# Designing a helical minibinder against RecX

A phenylalanine on one of the target's helices is the landmark of this site: a broad aromatic side chain in a neighbourhood of lysines and arginines, with a histidine one turn away. The target is the regulatory protein RecX from Odoribacter, possibly just one domain of it. The binder is a 63-residue minibinder that meets it with two helices.

Target sequence: MNKEKALSLAAAICSKKEHCSWEIQEKLVKWEIPEKEIDRIMTFLHQHRFIDDARYAQAYAEDKFRFNHWGKQKIALMLHRKKIDPDLISQVLEALDTDTYQEACLTLLKQKMKSLAGEEPYKRKAKLIRFGLSRGFGYEVIDRCLQRLPGHTDEEAENS

Starting binder: SALAEVLAIIRQLRAALRSPNVSPEERRLLVELIRIAAELAFYLDERRRRRRRRRGGDDDDDD

Modelled complex:
Amino acid sequence: MNKEKALSLAAAICSKKEHCSWEIQEKLVKWEIPEKEIDRIMTFLHQHRFIDDARYAQAYAEDKFRFNHWGKQKIALMLHRKKIDPDLISQVLEALDTDTYQEACLTLLKQKMKSLAGEEPYKRKAKLIRFGLSRGFGYEVIDRCLQRLPGHTDEEAENS
Amino acid sequence: SALAEVLAIIRQLRAALRSPNVSPEERRLLVELIRIAAELAFYLDERRRRRRRRRGGDDDDDD
Repeated sequence: MNKEKALSLAAAICSKKEHCSWEIQEKLVKWEIPEKEIDRIMTFLHQHRFIDDARYAQAYAEDKFRFNHWGKQKIALMLHRKKIDPDLISQVLEALDTDTYQEACLTLLKQKMKSLAGEEPYKRKAKLIRFGLSRGFGYEVIDRCLQRLPGHTDEEAENS
Repeated sequence: SALAEVLAIIRQLRAALRSPNVSPEERRLLVELIRIAAELAFYLDERRRRRRRRRGGDDDDDD
């Protein structure tokens, strides 16, 4: 594949949906494009906004948060694996509204709690914590959400 | 310039591709047009860069 064909194919790929720089560079490597030509193609794609890692990271975080119900820790891990700059990852995740984020975690735990009906309160709490962590929510936000669930912390307080 | 005009066409095609209710046939056509336009834009940009190097980009010499 010559560099003109590789460029046009990469431009089409980027136009169908957002891609990060690392993803496109990996494709060009897989297509066996010489490194010098890869650099030139990537420069062109960046210069003309076919690729923009900030735009990508924002779209990725919004999509995974809204539609896959991921917490910030999981989103950050996946963006890091995509070679997104750590400072950019932090900026994108800090832009998520704090109240919206906490409510998403609470909603997730409420829905999970329905499938745990009949579990002992202690076992139910442990399963909710594990589930929230697996979705990428940190322990601090999970704990705050648990205190807002009916009967969860009140039962522990009564037993003290 | 011709490059600027082609890039503007690409922006319009990309916006159309991302709009709601794009049929599969429209999608194929828009993607093909983007490929053609991007190849042309890249060619024009390469030619512009060569012209700069010949006329002004490499004039760092005194004798």

Every structure here is a model, and every gain, loss or lack of effect is a computed estimate, not a measurement.

In the starting model, binder helix 1 lays Leu7 on target His48, and Ile10 and Arg14 on target Phe50. Binder helix 2 runs from Val31 and Ile34, against target Lys16 and Ser15, to Phe42 and Asp45, which meet the landmark, target Phe44. Each mutant is made from the best design so far, called the incumbent, and is compared with it.

## Helix 1 and the middle of helix 2

The edit Q12G is predicted to be helpful. Binder Gln12, in helix 1, makes no steady contact with the target, and neither does the glycine that replaces it, so the contacts do not explain the gain. Glycine usually destabilizes a helix, which makes this a poor basis for a general rule. The mutant becomes the incumbent.

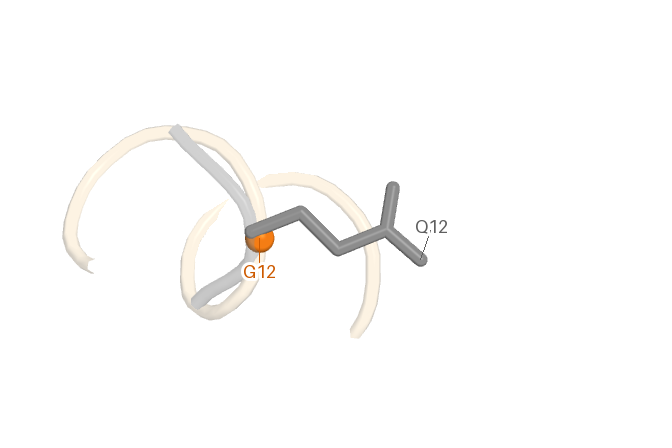
Q12G, with the old side chain in gray and the new in orange; target residues are blue in these close-ups, though none is near enough to appear here. Only one of the repeated predictions is pictured each time, with dashes for its possible hydrogen bonds; the discussion ignores those that don't recur across predictions.

R35D is inferior by the score. Binder Arg35, in helix 2, hydrogen-bonds to target Ser8 and lies along target Ser8, Leu9 and Ala12. With aspartate, the model can no longer place the binder with confidence. Arginine offers a long aliphatic stem ending in hydrogen-bond donors, and a short carboxylate probably supplies neither the reach nor the right polar group. Arg35 stays.

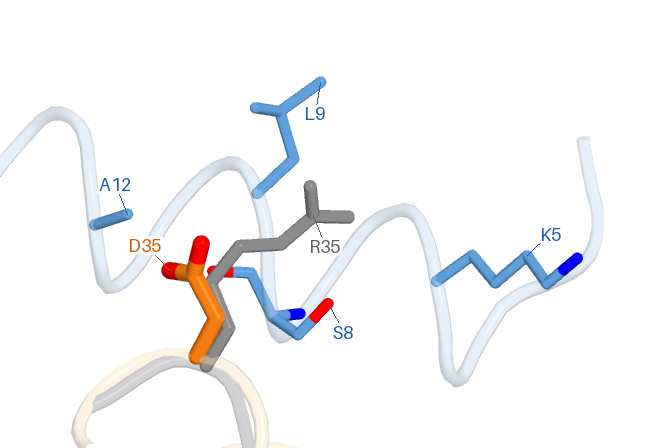
R35D laid onto the earlier design's pose, with target Lys5, Ser8, Leu9 and Ala12.

## Around target Arg40 and His48

Shortening an acid farther along helix 2, E46D, is predicted to be harmless. Binder Glu46 forms salt bridges with target Lys3 and Arg40 and also rests against Arg40. Aspartate, one methylene shorter, keeps the salt bridges and gives up the packing, which suggests that this packing contributes little. A tie does not displace the incumbent, so glutamate remains.

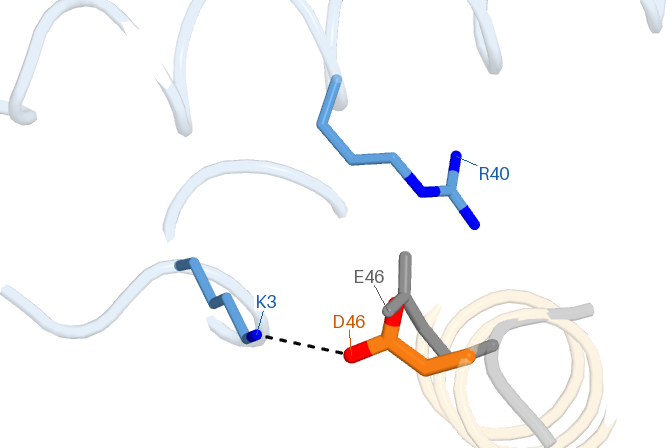
E46D beside target Lys3 and Arg40.

L7R is predicted to be very harmful. Binder Leu7, in helix 1, packs against target His48, whereas the arginine mutant has no reliable docked arrangement. A likely reading is that this spot suits a compact nonpolar side chain, and that a long, charged one is hard to accommodate against the histidine ring. The edit is dropped.

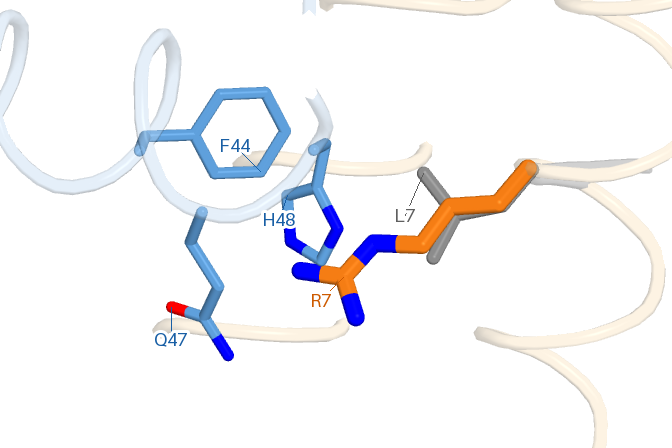
L7R superimposed on the earlier design's pose, with target Phe44, Gln47 and His48.

By the score, E46P is far inferior. In place of binder Glu46 and its salt bridges to target Lys3 and Arg40 comes a proline, and the placement of the binder becomes uncertain. Proline removes the charge, but it also lacks the backbone amide hydrogen that a helix needs. A distortion of helix 2, one turn from binder Phe42, is a plausible cause. The incumbent stands.

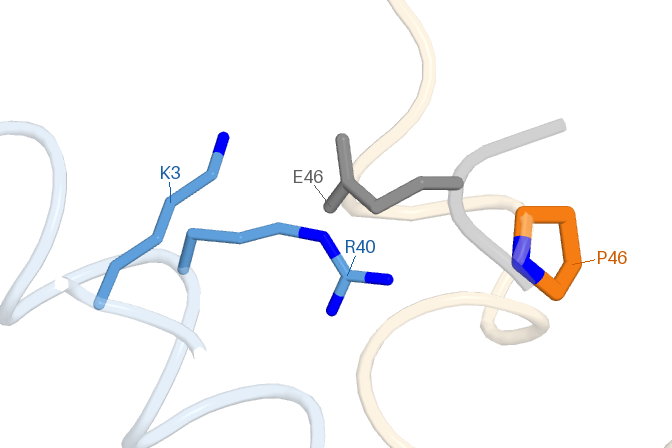
E46P laid onto the earlier design's pose, near target Lys3 and Arg40.

With R49Q, the score is essentially unchanged. Binder Arg49, in helix 2, packs against target Arg40, bringing two positive charges close together. Glutamine has no steady target contact, and the packing of binder Ala41 on target Phe44 also disappears. Relief of the repulsion may offset the lost packing, or neither may matter much. The edit is not kept.

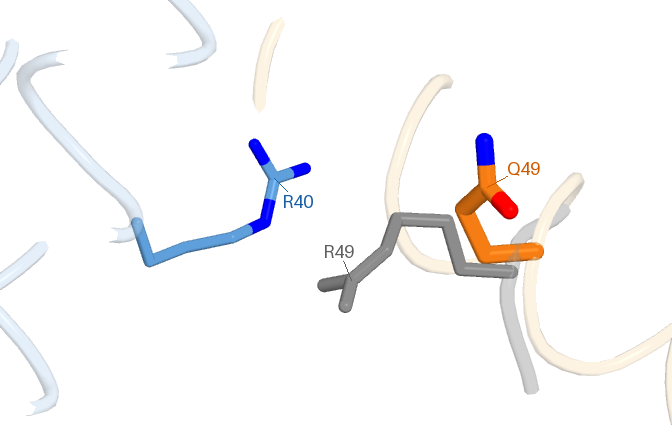
R49Q next to target Arg40.

L7F is predicted to be harmful. It exchanges the binder leucine that sits on target His48 for an aromatic ring, and no convincing pose results. Phenylalanine does less damage than arginine did, as might be expected of a residue that is still nonpolar. Together the two mutants suggest that size and shape matter here as well as hydrophobicity. Leucine is retained.

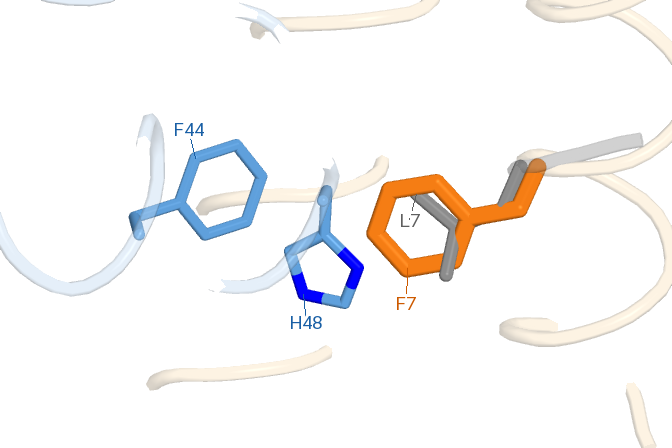
L7F with target Phe44 and His48.

## The patch around target Phe44 and its flanks

F42K gives a mutant that is inferior by the score. Binder Phe42, in helix 2, nestles among target Leu7 and Phe44 and the side chains of target Lys3, Glu4 and Arg40. With lysine, the model cannot settle on a binding position. Charged residues have nonpolar stems, so even this polar-looking patch can cradle a ring. Lysine probably fills it poorly, while bringing a positive charge toward target Lys3 and Arg40. Phe42 stays.

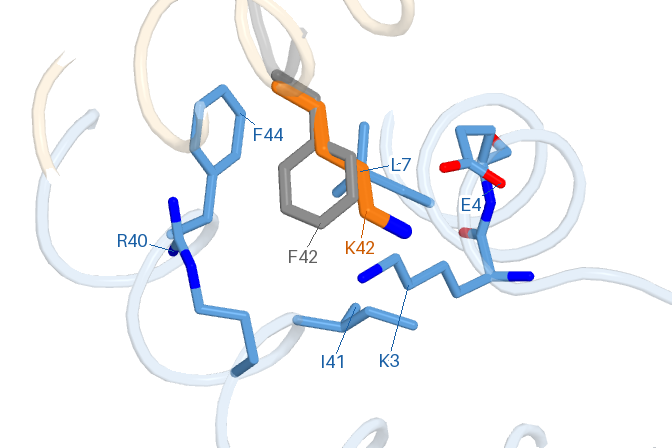
F42K placed on the earlier design's pose, among target Lys3, Glu4, Leu7, Arg40, Ile41 and Phe44.

The edit R48K is predicted to be neutral. Binder Arg48, in helix 2, only grazes target Gln47, and lysine keeps the charge but makes no lasting contact. Binder Ala41 again loses its packing on target Phe44, without evident cost. Position 48 appears to be peripheral, and the incumbent is unchanged.

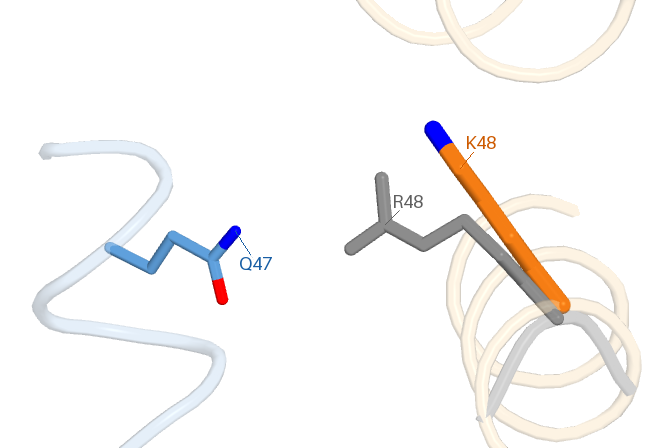
R48K near target Gln47.

For I34F, the prediction is a harmful effect. Binder Ile34, in helix 2, packs on target Ser15, and the phenylalanine mutant cannot be docked with confidence. A small residue such as serine lets a partner helix approach closely, so a bulky ring may hold the two surfaces apart. The edit is discarded.

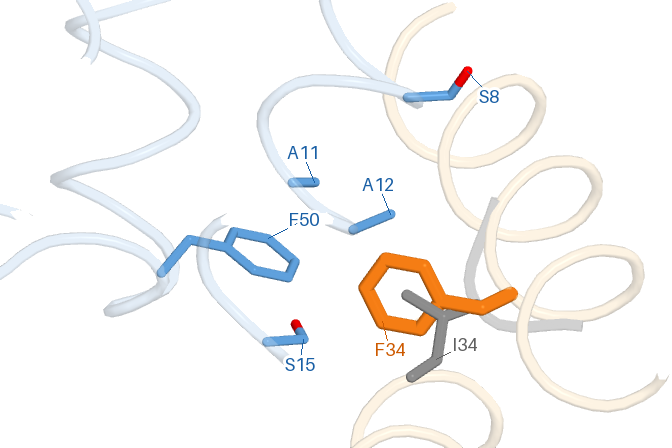
I34F with target Ser8, Ala11, Ala12, Ser15 and Phe50.

F42Y is far inferior by the score. Tyrosine adds only a hydroxyl to binder Phe42, yet the well-defined seat among target Lys3, Glu4, Leu7, Arg40 and Phe44 gives way to an uncertain pose. The hydroxyl may have no room, or may be buried without a hydrogen-bond partner. The result is worse than with lysine, perhaps because a flexible chain can bend away where a rigid ring cannot. Phenylalanine is kept.

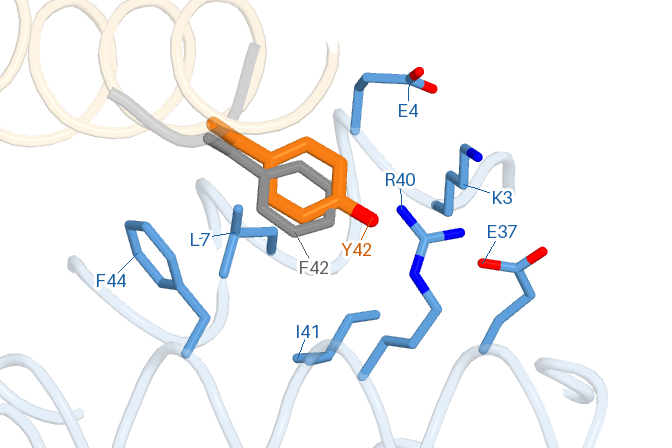
F42Y among target Lys3, Glu4, Leu7, Glu37, Arg40, Ile41 and Phe44.

Removing a side chain altogether, E46G, is predicted to be harmless. The salt bridges from binder Glu46 to target Lys3 and Arg40 vanish, and glycine merely brushes Arg40. Meanwhile, binder Phe42 gains a backbone hydrogen bond with target Arg40 and packs on target Ile41, which may compensate. Since aspartate and glycine are both tolerated, the charge seems dispensable, and the proline result most likely reflects the backbone. The incumbent keeps Glu46.

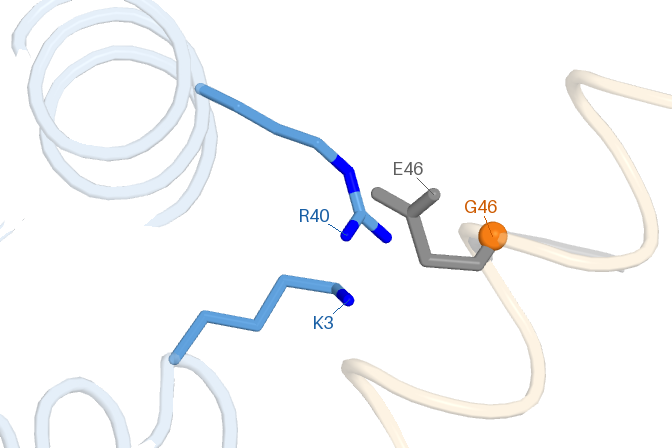
E46G beside target Lys3 and Arg40.

D45E is superior by the score. In the incumbent, binder Asp45 of helix 2 packs on target Phe44. Glutamate keeps that contact and also reaches target His48, packing against it and forming a hydrogen bond. The extra methylene plausibly brings the carboxylate within range of the histidine, and glutamate is also the better helix former.

The rest of the interface shifts as well. Binder Val31 gains packing on target Ala12, and binder Phe42 trades its packing on target Arg40 for target Ile41. Binder Arg14 loses its hydrogen bond and packing with target Ser15. The new His48 contact is therefore a likely contributor, though not necessarily the whole explanation. Q12G/D45E is now the incumbent.

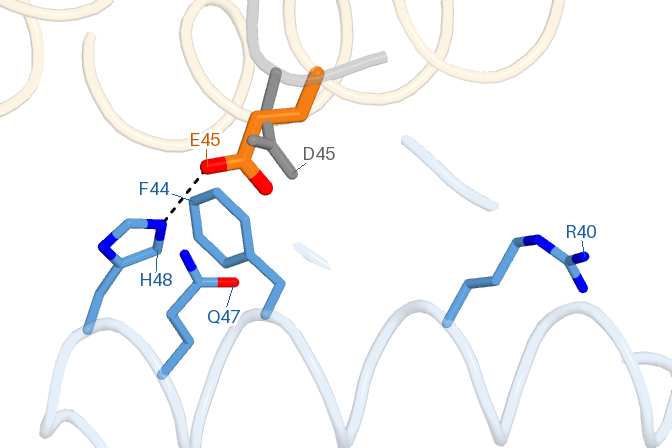
D45E with target Arg40, Phe44, Gln47 and His48.

## Along helix 2

I36Q is predicted to be very helpful. Neither binder Ile36 nor the glutamine replacing it holds a steady contact with the target, and the only contact change is that binder Arg35 stops packing on target Leu9. This does not account for so large a gain. A polar, helix-friendly residue might suit the binder's own fold better than a β-branched hydrophobic one, but that is conjecture. The edit joins the incumbent.

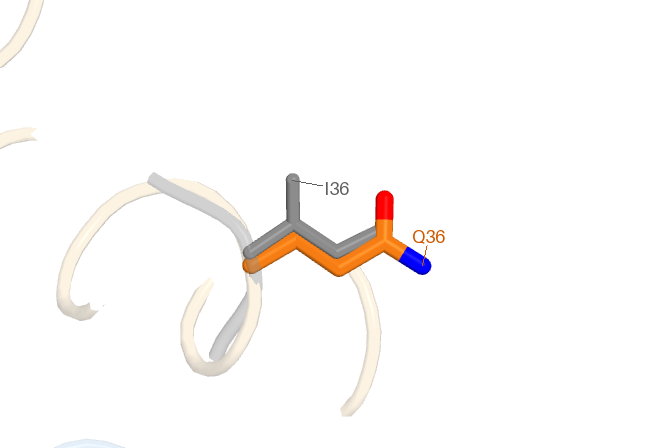
I36Q, with no target residue close enough to be drawn.

The mutant carrying R35M is inferior by the score. In the incumbent, binder Arg35 packs on target Ser8 and Ala12 and hydrogen-bonds to Ser8, despite lying near the positive charge of target Lys5. Methionine preserves the packing and removes the repulsion, but loses the hydrogen bond.

Elsewhere, binder Arg14 exchanges a hydrogen bond to the backbone of target His48 for one to target Ser15. Binder Val31 comes off target Ala12, and binder Ile34 comes off target Phe50. Taken with the aspartate mutant, this suggests that position 35 benefits from length and a hydrogen-bond donor together. Arginine remains.

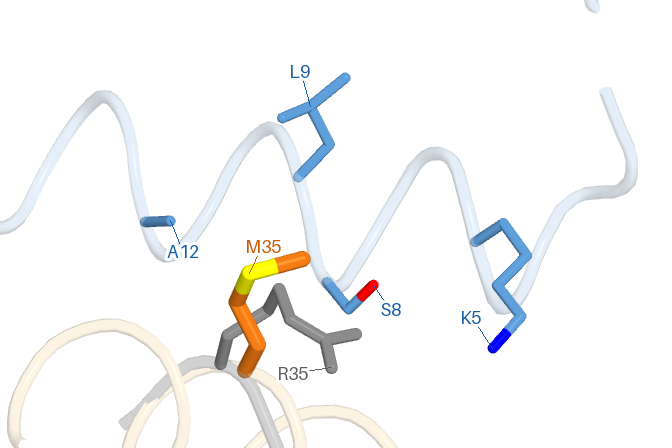
R35M with target Lys5, Ser8, Leu9 and Ala12.

R55G leaves the score about where it was. Binder Arg55, toward the end of helix 2, has no steady target contact, and glycine has none either. The position presumably lies outside the interface, and the edit is not adopted.

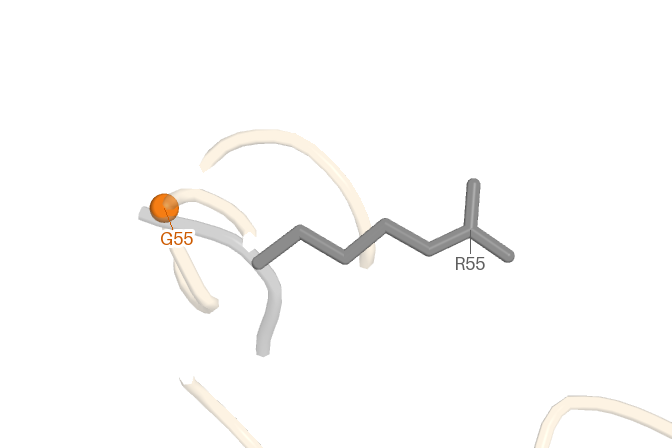
R55G, where no target residue lies near enough to be shown.

## The whole interface

The best design overall is Q12G/I36Q/D45E. It is far superior to the starting binder by the score, and its interface is modelled with confidence.

Final binder: SALAEVLAIIRGLRAALRSPNVSPEERRLLVELIRQAAELAFYLEERRRRRRRRRGGDDDDDD

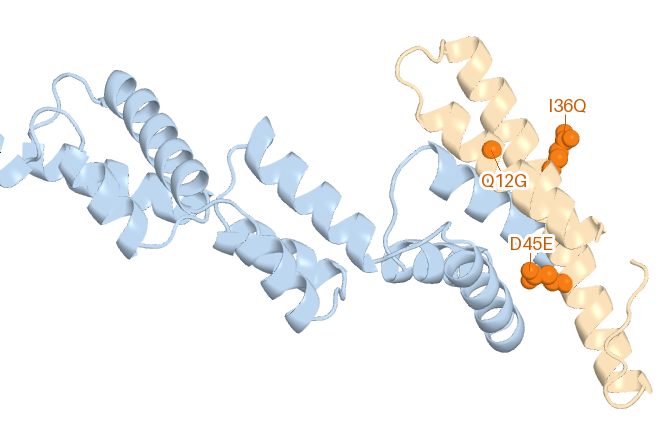
The whole final complex, with the target in pale blue, the binder in pale orange and the side chains that differ from the start as orange spheres.

The predictions favor a binder with closely fitted nonpolar side chains: Phe42 in the patch formed by target Leu7, Arg40, Ile41 and Phe44, Leu7 on target His48, and Ile34 against target Ser15 and Phe50. Among polar residues, they favor Arg35, which reaches target Ser8, and Glu45, which spans target Phe44 and His48. Binder Ile10 and Arg14 also cover target Phe50, although their importance is untested.

Away from the target, the predictions favor Gly12 and especially Gln36 in the binder, for reasons the contacts do not reveal. Binder positions 48, 49 and 55 tolerate the replacements tried, and position 46 can do without its salt bridges. The changes to avoid, by these estimates, are a charge or a hydroxyl at binder position 42, arginine or phenylalanine at 7, a bulky ring at 34, aspartate or methionine at 35, and proline in the helix at 46.